How does a small protein hold a surface patch that offers only a little grease, charges of both signs, and a scatter of small polar groups and prolines? Grease wants packing, charges want opposite partners, and polar groups want hydrogen bonds, all within one footprint. The patch here belongs to a CXXC motif containing zinc binding protein from Fabaceae, and the sequence shown may be only one of its domains. The binder is a nanobody, which reaches its target mainly through three loops, CDR1 to CDR3. Every structure and verdict below is a structure prediction model's opinion of the interface; none is a laboratory measurement.

Target sequence: MVNFMLKITAELDNLTNLQPQGGCDDADFSYLFKLKCGRCGELTQRETCVTLNDTVPLPVGKGTTHLIQKCKFCGRDGTVTMVQGRGTPLTNLESQSGKYAPLMLFDCRGYEPVDFVFNDGWKVESLEGTKFENVDLSSGEFDEYDEKGQCPVMISNVRATFDVVK

Starting binder sequence: QVQLVESGGGLVQAGGSLRLSCAASGFLSDDPVVAWYRQAPGKEREWVAAILWSTGKTKYADSVKGRFTISRDNAKNTVYLQMNSLKPEDTAVYYCYVNDVDTYWGQGTQVTVSA

Co-folded model of the target and the binder:
């Protein structure tokens, strides 16, 4: 059982507070990533998608998880469970300083999450307070104009990592 | 292990001032960004201000620009939030947050601004 922190960063030009539309604990925000089998090292062919709202019962015992996965190659069983309450928005100063902001903690059994995919469902605001809703980062970019600040705003160079938490 | 201790909260009249402190104990191994967040009852936690330790570069939320000043004291390993011209809407629990290699939160200090 290994805990992985999904962390993100991006270049934020005149923008701050990049986060899921409903906050870091947005129950409907979709996390897309691949899984690497801990036994044989095979990657899943398709991205898995998990949300805080979508739970499944464990096959044995009591409790729930967000994903049950069986390796197509070696048959290794595993689970991925999301742990809320650990994320913060990516702020402008953190972006400019090369910092990653934590987004979501994953409690993984038998698998390593890899290759997070940026998609839609984000929000961000300008340094002047203009809010941009339902931001789509699937292209890795977001470009708009902030009328309040009379300047362009941009998100580019989006990056993510899954870091082991000690 | 880094521990953060906030202090300086309290009750103050509208128009008054308070100075919050955040003292860090333990080793910070990268160039941290130190921030203040606040959370009012029934609201989500919101970012207020931040400072980059190495350069002293600062950023402020629009709602506090011109009224709040974040600063640091390198010798004391401490970050301050000077809050002037306080308004009742500034009432919240104020949290110190550090983004170094890892991230850390303080326990919070209550600020209450009476009309």
């Amino acid at each position: 059982m290994v805990n992985f922190m999904l962390k993100i960063t991006a270049e934020l030009d005149n923008l701050t507070n990049l986060q899921p539309q409903g906050g870091c604990d947005d129950a409907d925000f979709s996390y897309l990533f691949k899984l690497k089998c801990g036994r044989c090292g095979e990657l899943t062919q398709r991205e898995t998608c998990v949300t805080l709202n979508d739970t499944v019962p464990l096959p044995v015992g009591k409790g729930t998880t967000h994903l049950i996965q069986k390796c197509k190659f070696c048959g290794r069983d595993g689970t991925v469970t999301m742990v809320q309450g650990r994320g913060t928005p990516l702020t402008n100063l953190e972006s400019q300083s090369g910092k990653y902001a934590p987004l979501m903690l994953f409690d993984c059994r038998g698998y390593e999450p890899v290759d997070f995919v940026f998609n839609d469902g984000w929000k961000v605001e300008s340094l002047e307070g203009t809010k941009f809703e339902n931001v789509d980062l699937s292209s890795g970019e977001f470009d708009e104009y902030d009328e309040k600040g009379q300047c362009p705003v941009m998100i580019s160079n989006v990056r993510a990592t899954f870091d082991v938490v000690k | 292990q880094v521990q953060l201790v906030e202090s300086g909260g309290g009750l103050v009249q509208a128009g008054g001032s308070l100075r919050l402190s955040c003292a860090a104990s333990g080793f910070l191994s990268d160039d941290p960004v130190v921030a203040w967040y606040r959370q009012a009852p029934g609201k989500e936690r919101e970012w207020v201000a931040a400072i980059l330790w190495s350069t002293g570069k600062t950023k402020y939320a629009d709602s506090v620009k011109g009224r709040f000043t974040i600063s640091r004291d390198n010798a004391k390993n401490t970050v301050y939030l000077q809050m002037n011209s306080l308004k009742p809407e500034d009432t919240a629990v104020y949290y110190c947050y550090v983004n170094d290699v890892d991230t850390y939160w303080g326990q919070g200090t209550q600020v209450t601004v009476s009309a």

Residues are numbered sequentially along each chain, not by an antibody scheme. On the target, a helix carries Asn92, Leu93, Glu94 and Ser97. Around it lie Thr88, Pro89, Thr91, Lys99, Tyr100 and Pro102. In the starting model, the binder's CDR1 meets target Lys99, its CDR2 lies over target Leu93, and its CDR3 reaches target Thr88, Glu94, Tyr100 and Pro102. Each trial below changes one binder residue in the best design so far.

Trial 1. Before I put Asn99→Met, in CDR3, on the order sheet, tell me: is it expected to hurt binding to the target?

Result: Yes, binding is predicted to suffer. In the starting design, the side chain of binder Asn99 hydrogen-bonds to target Glu94 and to the backbone of target Tyr100, and it also packs against target Glu94 and Lys99. The model gives Met99 no placement it trusts. A likely reason is that methionine, being nonpolar, cannot replace those hydrogen bonds. The starting design remains the best design so far.

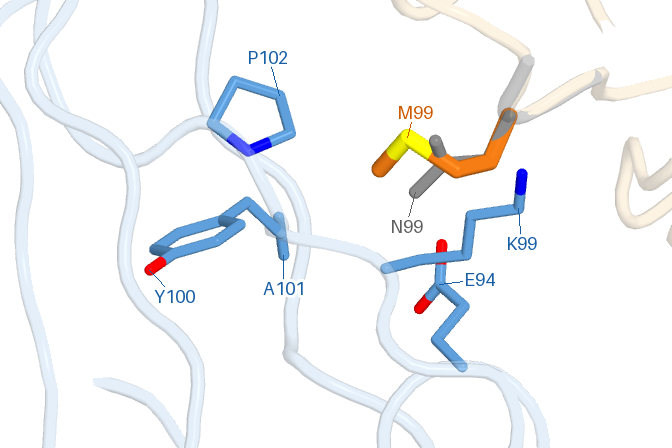
Asn99→Met laid onto the earlier design's pose, with the old side chain in gray, the new one in orange, and target residues Glu94, Lys99, Tyr100, Ala101 and Pro102 in blue. Each close-up shows one of several predicted models, with close polar atoms joined by dashes; the discussion ignores those that don't recur across predictions.

Trial 2. Is the Ala50→Ile variant, changed in CDR2, going to bind the target worse?

Result: Yes, worse, by prediction. Binder Ala50 is a small residue resting against target Leu93. Isoleucine is larger and still greasy, which might seem a good match for a leucine, but the model settles on no reliable position for it. Without one, the contacts cannot say why the mutation fails. The starting design stays in place.

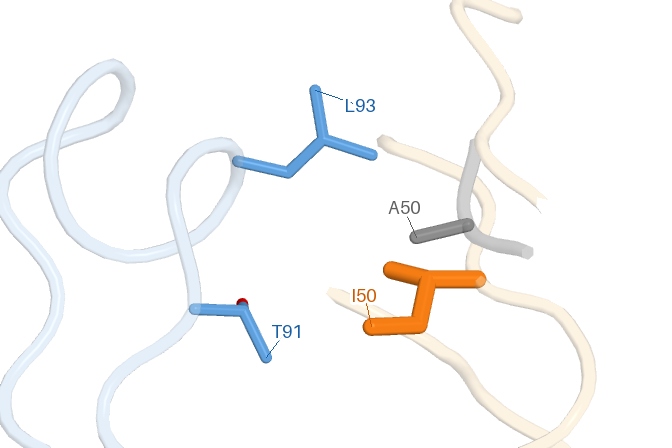
Ala50→Ile, with target residues Thr91 and Leu93.

Trial 3. Is the Ala50→Gln variant, at the same CDR2 position, predicted to be a poorer binder of the target than the best design so far?

Result: No, it is predicted to be a far better binder. Gln50 still packs on target Leu93, and it adds packing and a hydrogen bond to target Thr91. There are costs elsewhere: binder Val33 no longer packs on target Leu93, and binder Lys57 and Lys59 lose their hydrogen bonds to target Gln96 and Asn92. Glutamine and isoleucine are both much larger than alanine, so size alone does not explain the gain; the polar end of glutamine probably matters. This mutation is carried forward.

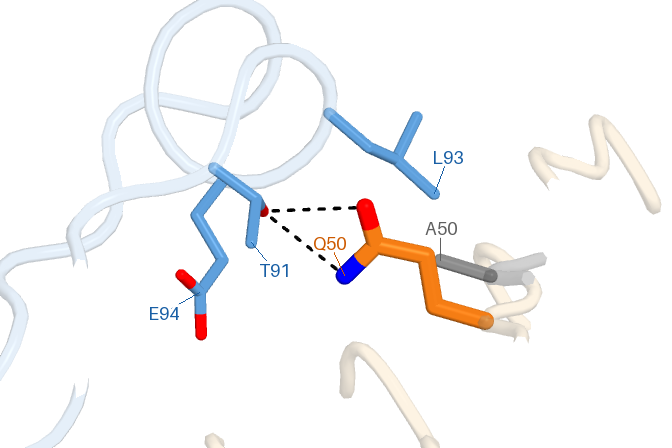
Ala50→Gln, with target residues Thr91, Leu93 and Glu94.

Trial 4. Before I put Asp31→Trp, in CDR1, on the order sheet, tell me: should it hurt binding to the target?

Result: Yes, binding is predicted to suffer badly. Binder Asp31 holds target Lys99 through a backbone hydrogen bond, so its side chain is not the part making that contact. With tryptophan there, the model finds no dependable pose. The large aromatic side chain may simply be hard to accommodate. The Gln50 design remains the best so far.

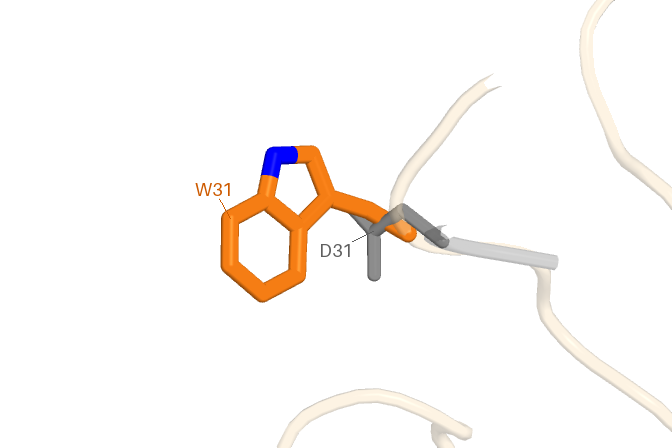
Asp31→Trp, with no target residue close enough to be drawn.

Trial 5. Is the Thr103→Ser variant, changed in CDR3, going to bind the target worse?

Result: No, about equally well, according to the model. Binder Thr103 packs on target Pro102, while the smaller Ser103 only grazes it. Binder Tyr97 also loses its hydrogen bond to target Thr88. These losses would suggest a weaker interface, yet the predicted ranking hardly moves, and the contacts do not explain why. The mutation is not adopted.

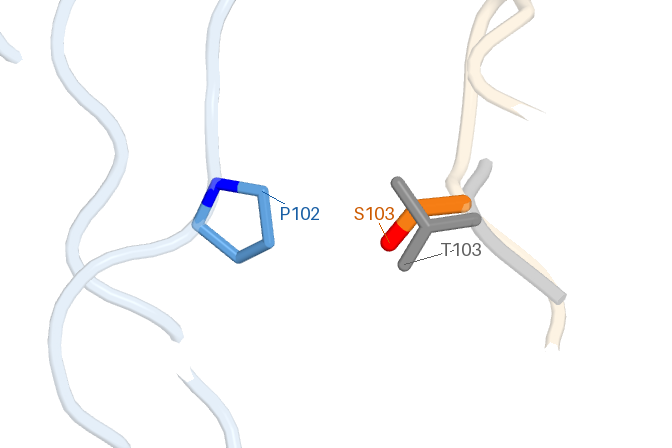
Thr103→Ser, with target residue Pro102.

Trial 6. Is the Tyr97→Phe variant, also in CDR3, expected to be a poorer binder of the target than the best design so far?

Result: No, an equivalent binder, by prediction. Binder Tyr97 packs on target Thr88 and hydrogen-bonds to it. Phenylalanine lacks the hydroxyl and loses that bond, but its ring keeps the packing and adds contact with target Pro102. Elsewhere, binder Asp30 gains a backbone hydrogen bond to target Lys99, and binder Tyr37 packs on target Thr88. The new contacts may offset the lost bond. The best design so far is unchanged.

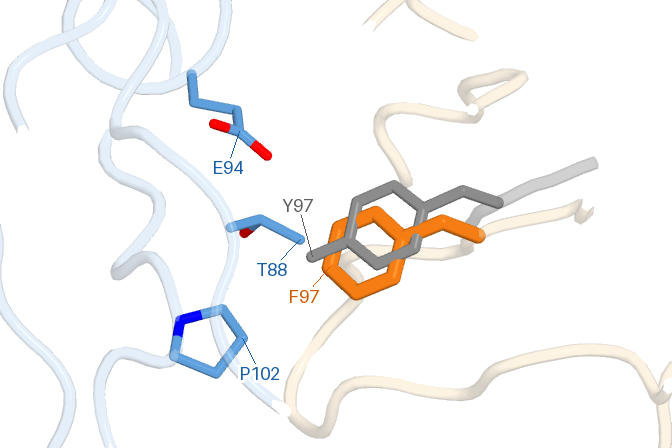
Tyr97→Phe, with target residues Thr88, Glu94 and Pro102.

Trial 7. Before I put Asn99→Ile on the order sheet, tell me: will it hurt predicted binding to the target?

Result: Yes, and by a large margin. In the Gln50 design, binder Asn99 still hydrogen-bonds to target Glu94 and to the backbone of target Tyr100, and it packs on target Lys99. Isoleucine gets no trustworthy placement. Like methionine, it has no polar group to make the bonds that asparagine makes, which probably counts against it. Asn99 is kept.

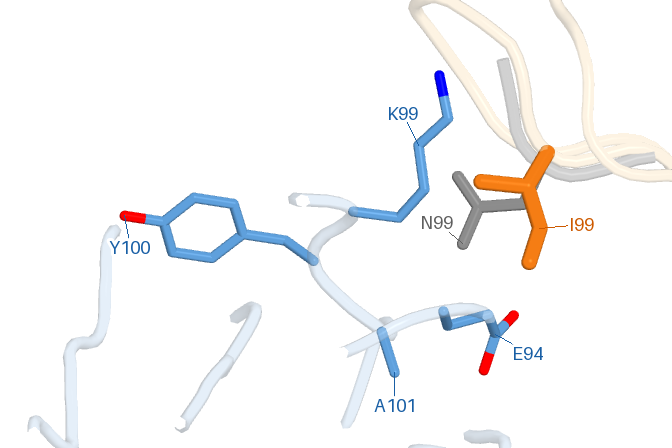
Asn99→Ile laid onto the earlier design's pose, with target residues Glu94, Lys99, Tyr100 and Ala101.

Trial 8. Is the Asn99→Phe variant going to bind the target worse?

Result: Yes, much worse, in the model's view. The same hydrogen bonds to target Glu94 and Tyr100 are at stake, and phenylalanine is no more able to form them with its side chain. Again no convincing pose emerges, so the loss of polarity is an inference rather than something the model displays. The best design so far stands.

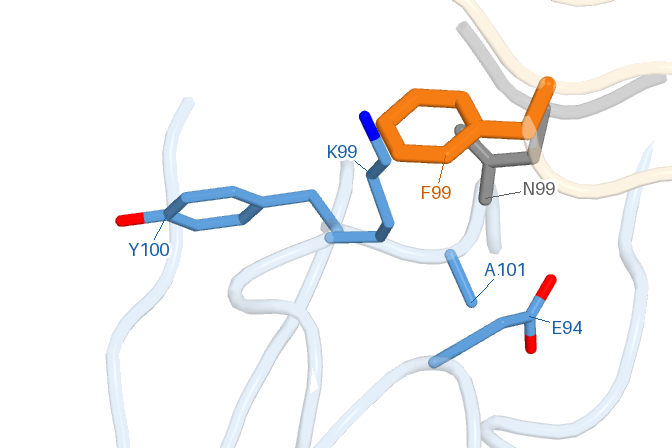
Asn99→Phe laid onto the earlier design's pose, with target residues Glu94, Lys99, Tyr100 and Ala101.

Trial 9. Asn99→Met returns, this time in the Gln50 design. Is this variant predicted to be a poorer binder of the target than the best design so far?

Result: Yes, a far poorer binder. The change of background does not rescue methionine, which still lacks a reliable placement beside target Glu94 and Tyr100. Three nonpolar side chains of different shapes have now been tried here, and all are predicted to do badly, consistent with a need for polarity. Asn99 stays.

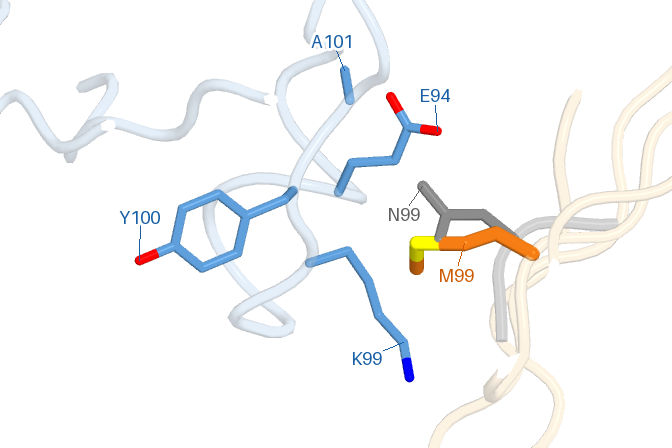
Asn99→Met in the later background, laid onto the earlier design's pose, with target residues Glu94, Lys99, Tyr100 and Ala101.

Trial 10. Before I put Leu52→Trp, in CDR2, on the order sheet, tell me: is it likely to hurt binding to the target?

Result: Yes, binding is predicted to suffer severely. Binder Leu52 packs on target Leu93, a meeting of two greasy side chains. Tryptophan is also largely greasy but much bulkier, and the model cannot place it with confidence. Its size is the likeliest problem. Leu52 is retained.

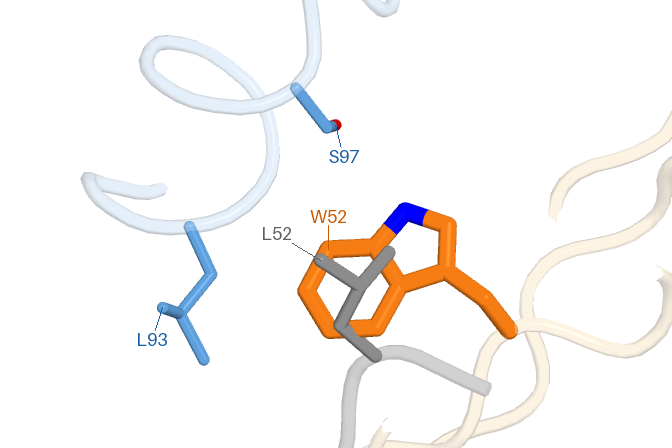
Leu52→Trp, with target residues Leu93 and Ser97.

Trial 11. Is the Leu52→Asp variant going to bind the target worse?

Result: No, about equally well, as predicted. Asp52 still packs on target Leu93 and gains a hydrogen bond to target Ser97. Binder Asp31 also forms a salt bridge with target Lys99, and binder Lys57 regains a hydrogen bond to target Gln96. The added polar contacts may make up for the grease given away. With no predicted advantage, the mutation is left out.

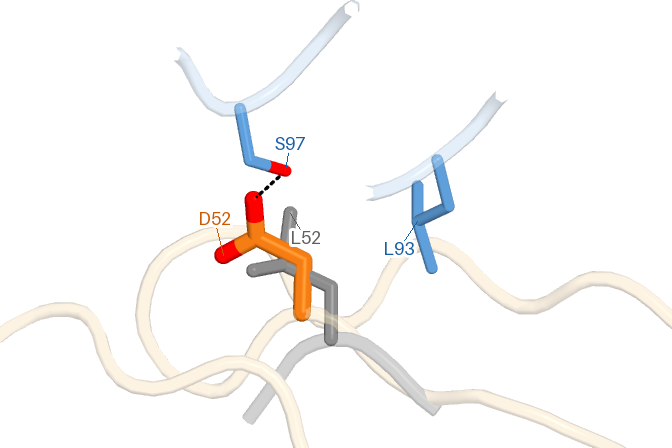
Leu52→Asp, with target residues Leu93 and Ser97.

Trial 12. Is the Thr103→Leu variant expected to be a poorer binder of the target than the best design so far?

Result: Yes, a far poorer binder, by prediction. Binder Thr103 packs on target Pro102. Leucine is greasier and might be thought to suit a proline, but it finds no confident position. Since the smaller serine was tolerated here, leucine's extra bulk is a reasonable suspect. Thr103 remains.

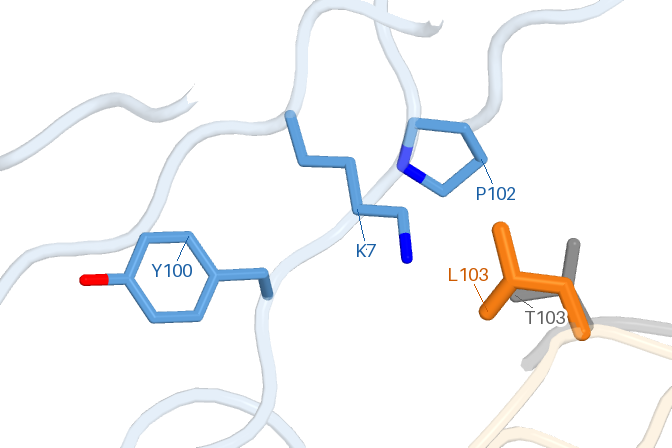
Thr103→Leu, with target residues Lys7, Tyr100 and Pro102.

Trial 13. Before I put Lys57→Tyr, in CDR2, on the order sheet, tell me: does the model expect it to hurt binding to the target?

Result: No, it is essentially neutral in the prediction. Binder Lys57 packs on target Leu93, and so does Tyr57. Binder Val33 regains its packing on the same leucine, and binder Asp30 gains a salt bridge and a backbone hydrogen bond to target Lys99. Why these gains bring no predicted improvement is not clear from the contacts. The best design so far keeps Lys57.

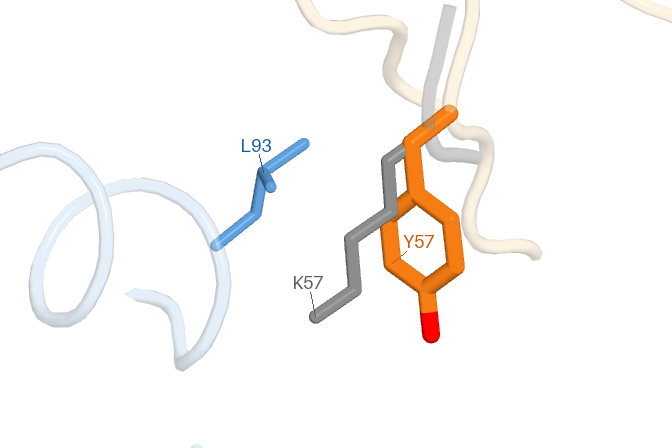
Lys57→Tyr, with target residue Leu93.

Trial 14. Is the Pro32→Glu variant, changed in CDR1, going to bind the target worse?

Result: Yes, worse, the model predicts. Both the old proline and the new glutamate make only slight contact with target Lys99. Neighboring binder Asp31 gains a salt bridge to that lysine, but binder Val33 stops packing on it. Adding negative charge near a lysine sounds helpful, yet it does not pay here; the lost packing may be part of the reason. Pro32 is kept.

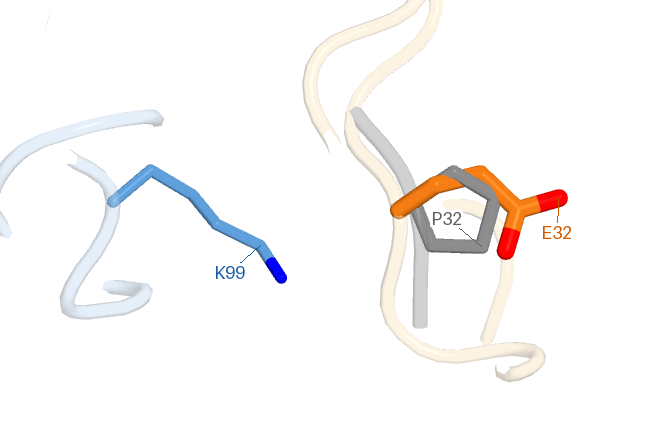
Pro32→Glu, with target residue Lys99.

Trial 15. Is the Lys59→Arg variant, changed in CDR2, predicted to be a poorer binder of the target than the best design so far?

Result: No, it is predicted to be a better binder. In the Gln50 design, Lys59 only brushes target Asn92, Leu93 and Leu127. Arg59 hydrogen-bonds to target Asn92 and packs on both leucines. Binder Val33 also packs on target Leu93 again, and binder Tyr37 reaches target Pro89. The positive charge is the same, so arginine's larger side chain, with more hydrogen-bonding capacity, is the probable advantage. This mutation joins Gln50 in the best design so far.

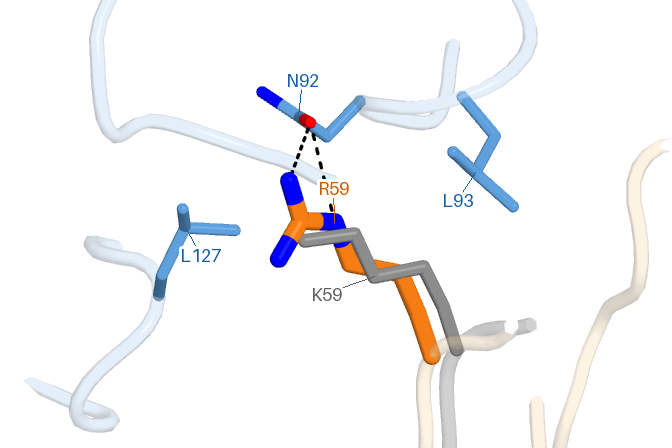
Lys59→Arg, with target residues Asn92, Leu93 and Leu127.

Trial 16. Before I put Asp31→Ser on the order sheet, tell me: is it predicted to hurt binding to the target?

Result: No, it is essentially neutral by prediction. Ser31 keeps the backbone hydrogen bond to target Lys99, and binder Asp100 gains a salt bridge with the same lysine. A small side chain without charge is tolerated where tryptophan was not, which suggests that the negative charge at position 31 is not essential. Asp31 stays in the best design so far.

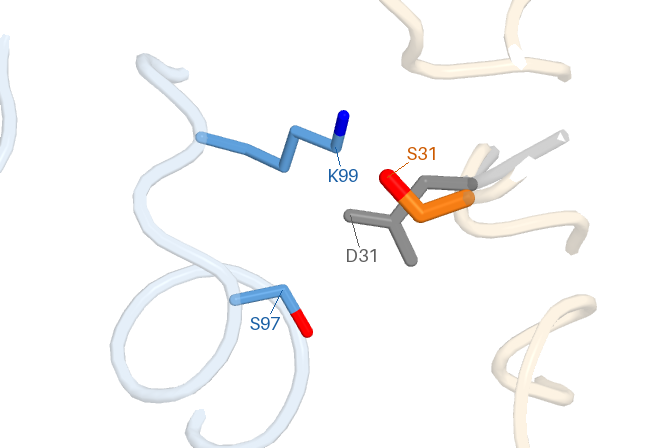
Asp31→Ser, with target residues Ser97 and Lys99.

Trial 17. Is the Ile51→Tyr variant, changed in CDR2, going to bind the target worse?

Result: Yes, worse, in the prediction. Binder Ile51 touches target Leu93 only lightly, and Tyr51 has no lasting contact with the target at all. Binder Asp100 gains a salt bridge to target Lys99, but Val33 loses its packing on target Leu93 and Tyr37 loses target Pro89. The lost packing probably outweighs the new charge pair. Ile51 is retained.

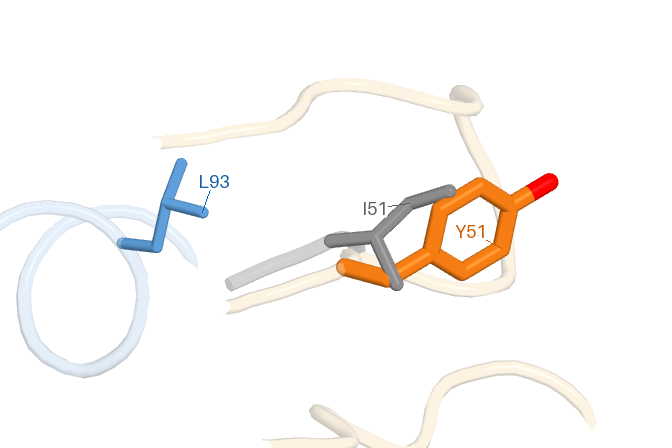
Ile51→Tyr, with target residue Leu93.

Trial 18. Is the Asp30→Ser variant, changed in CDR1, expected to be a poorer binder of the target than the best design so far?

Result: Yes, a poorer binder, by prediction. Neither Asp30 nor Ser30 holds a steady contact with the target, so any effect must be indirect. Binder Tyr37 loses its packing on target Pro89, and binder Arg59 loses its hydrogen bond to target Asn92. Those losses fit the verdict, though the contacts do not show how position 30 causes them. Asp30 stays.

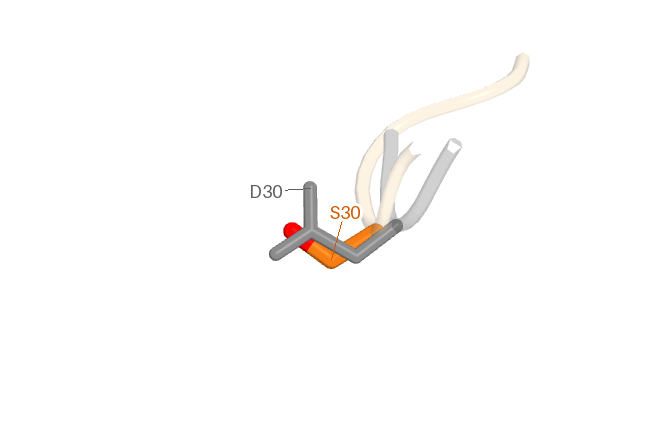
Asp30→Ser, with no target residue close enough to be drawn.

The best design overall is therefore the starting nanobody with two mutations, Ala50→Gln and Lys59→Arg. It is predicted to bind far better than the start, though the model is only moderately confident in its interface.

Final binder sequence: QVQLVESGGGLVQAGGSLRLSCAASGFLSDDPVVAWYRQAPGKEREWVAQILWSTGKTRYADSVKGRFTISRDNAKNTVYLQMNSLKPEDTAVYYCYVNDVDTYWGQGTQVTVSA

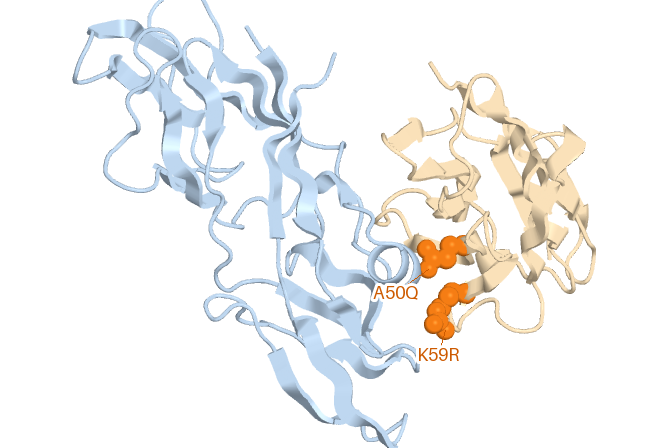
The whole final complex, with the target in pale blue, the binder in pale orange, and the side chains that differ from the start as orange spheres.

What does this target want from a binder? The predictions favor a CDR2 that covers target Leu93 while also satisfying its polar neighbors. Position 50 favors glutamine, which reaches target Thr91, over alanine or isoleucine. Position 59 favors arginine, which engages target Asn92, over lysine. In CDR3, position 99 favors asparagine, facing target Glu94 and Tyr100; the three nonpolar replacements all fare poorly, but no other polar residue has been tried.

Some positions are more forgiving. Position 97 accepts tyrosine or phenylalanine against target Thr88, and position 57 accepts lysine or tyrosine against target Leu93. Position 103 takes threonine or serine near target Pro102, but not leucine. Position 52 takes leucine or aspartate, and position 31 aspartate or serine, but neither takes tryptophan. Bulk is the likely fault in these cases, though the failed variants have no trusted pose to confirm it.

Finally, the predictions advise caution with residues that barely touch the target. Mutations at positions 30, 32 and 51 are all expected to weaken binding, and each comes with lost contacts elsewhere. A new salt bridge to target Lys99 is no guarantee of improvement either: it appears in several variants, none of them predicted to beat the best design of its time.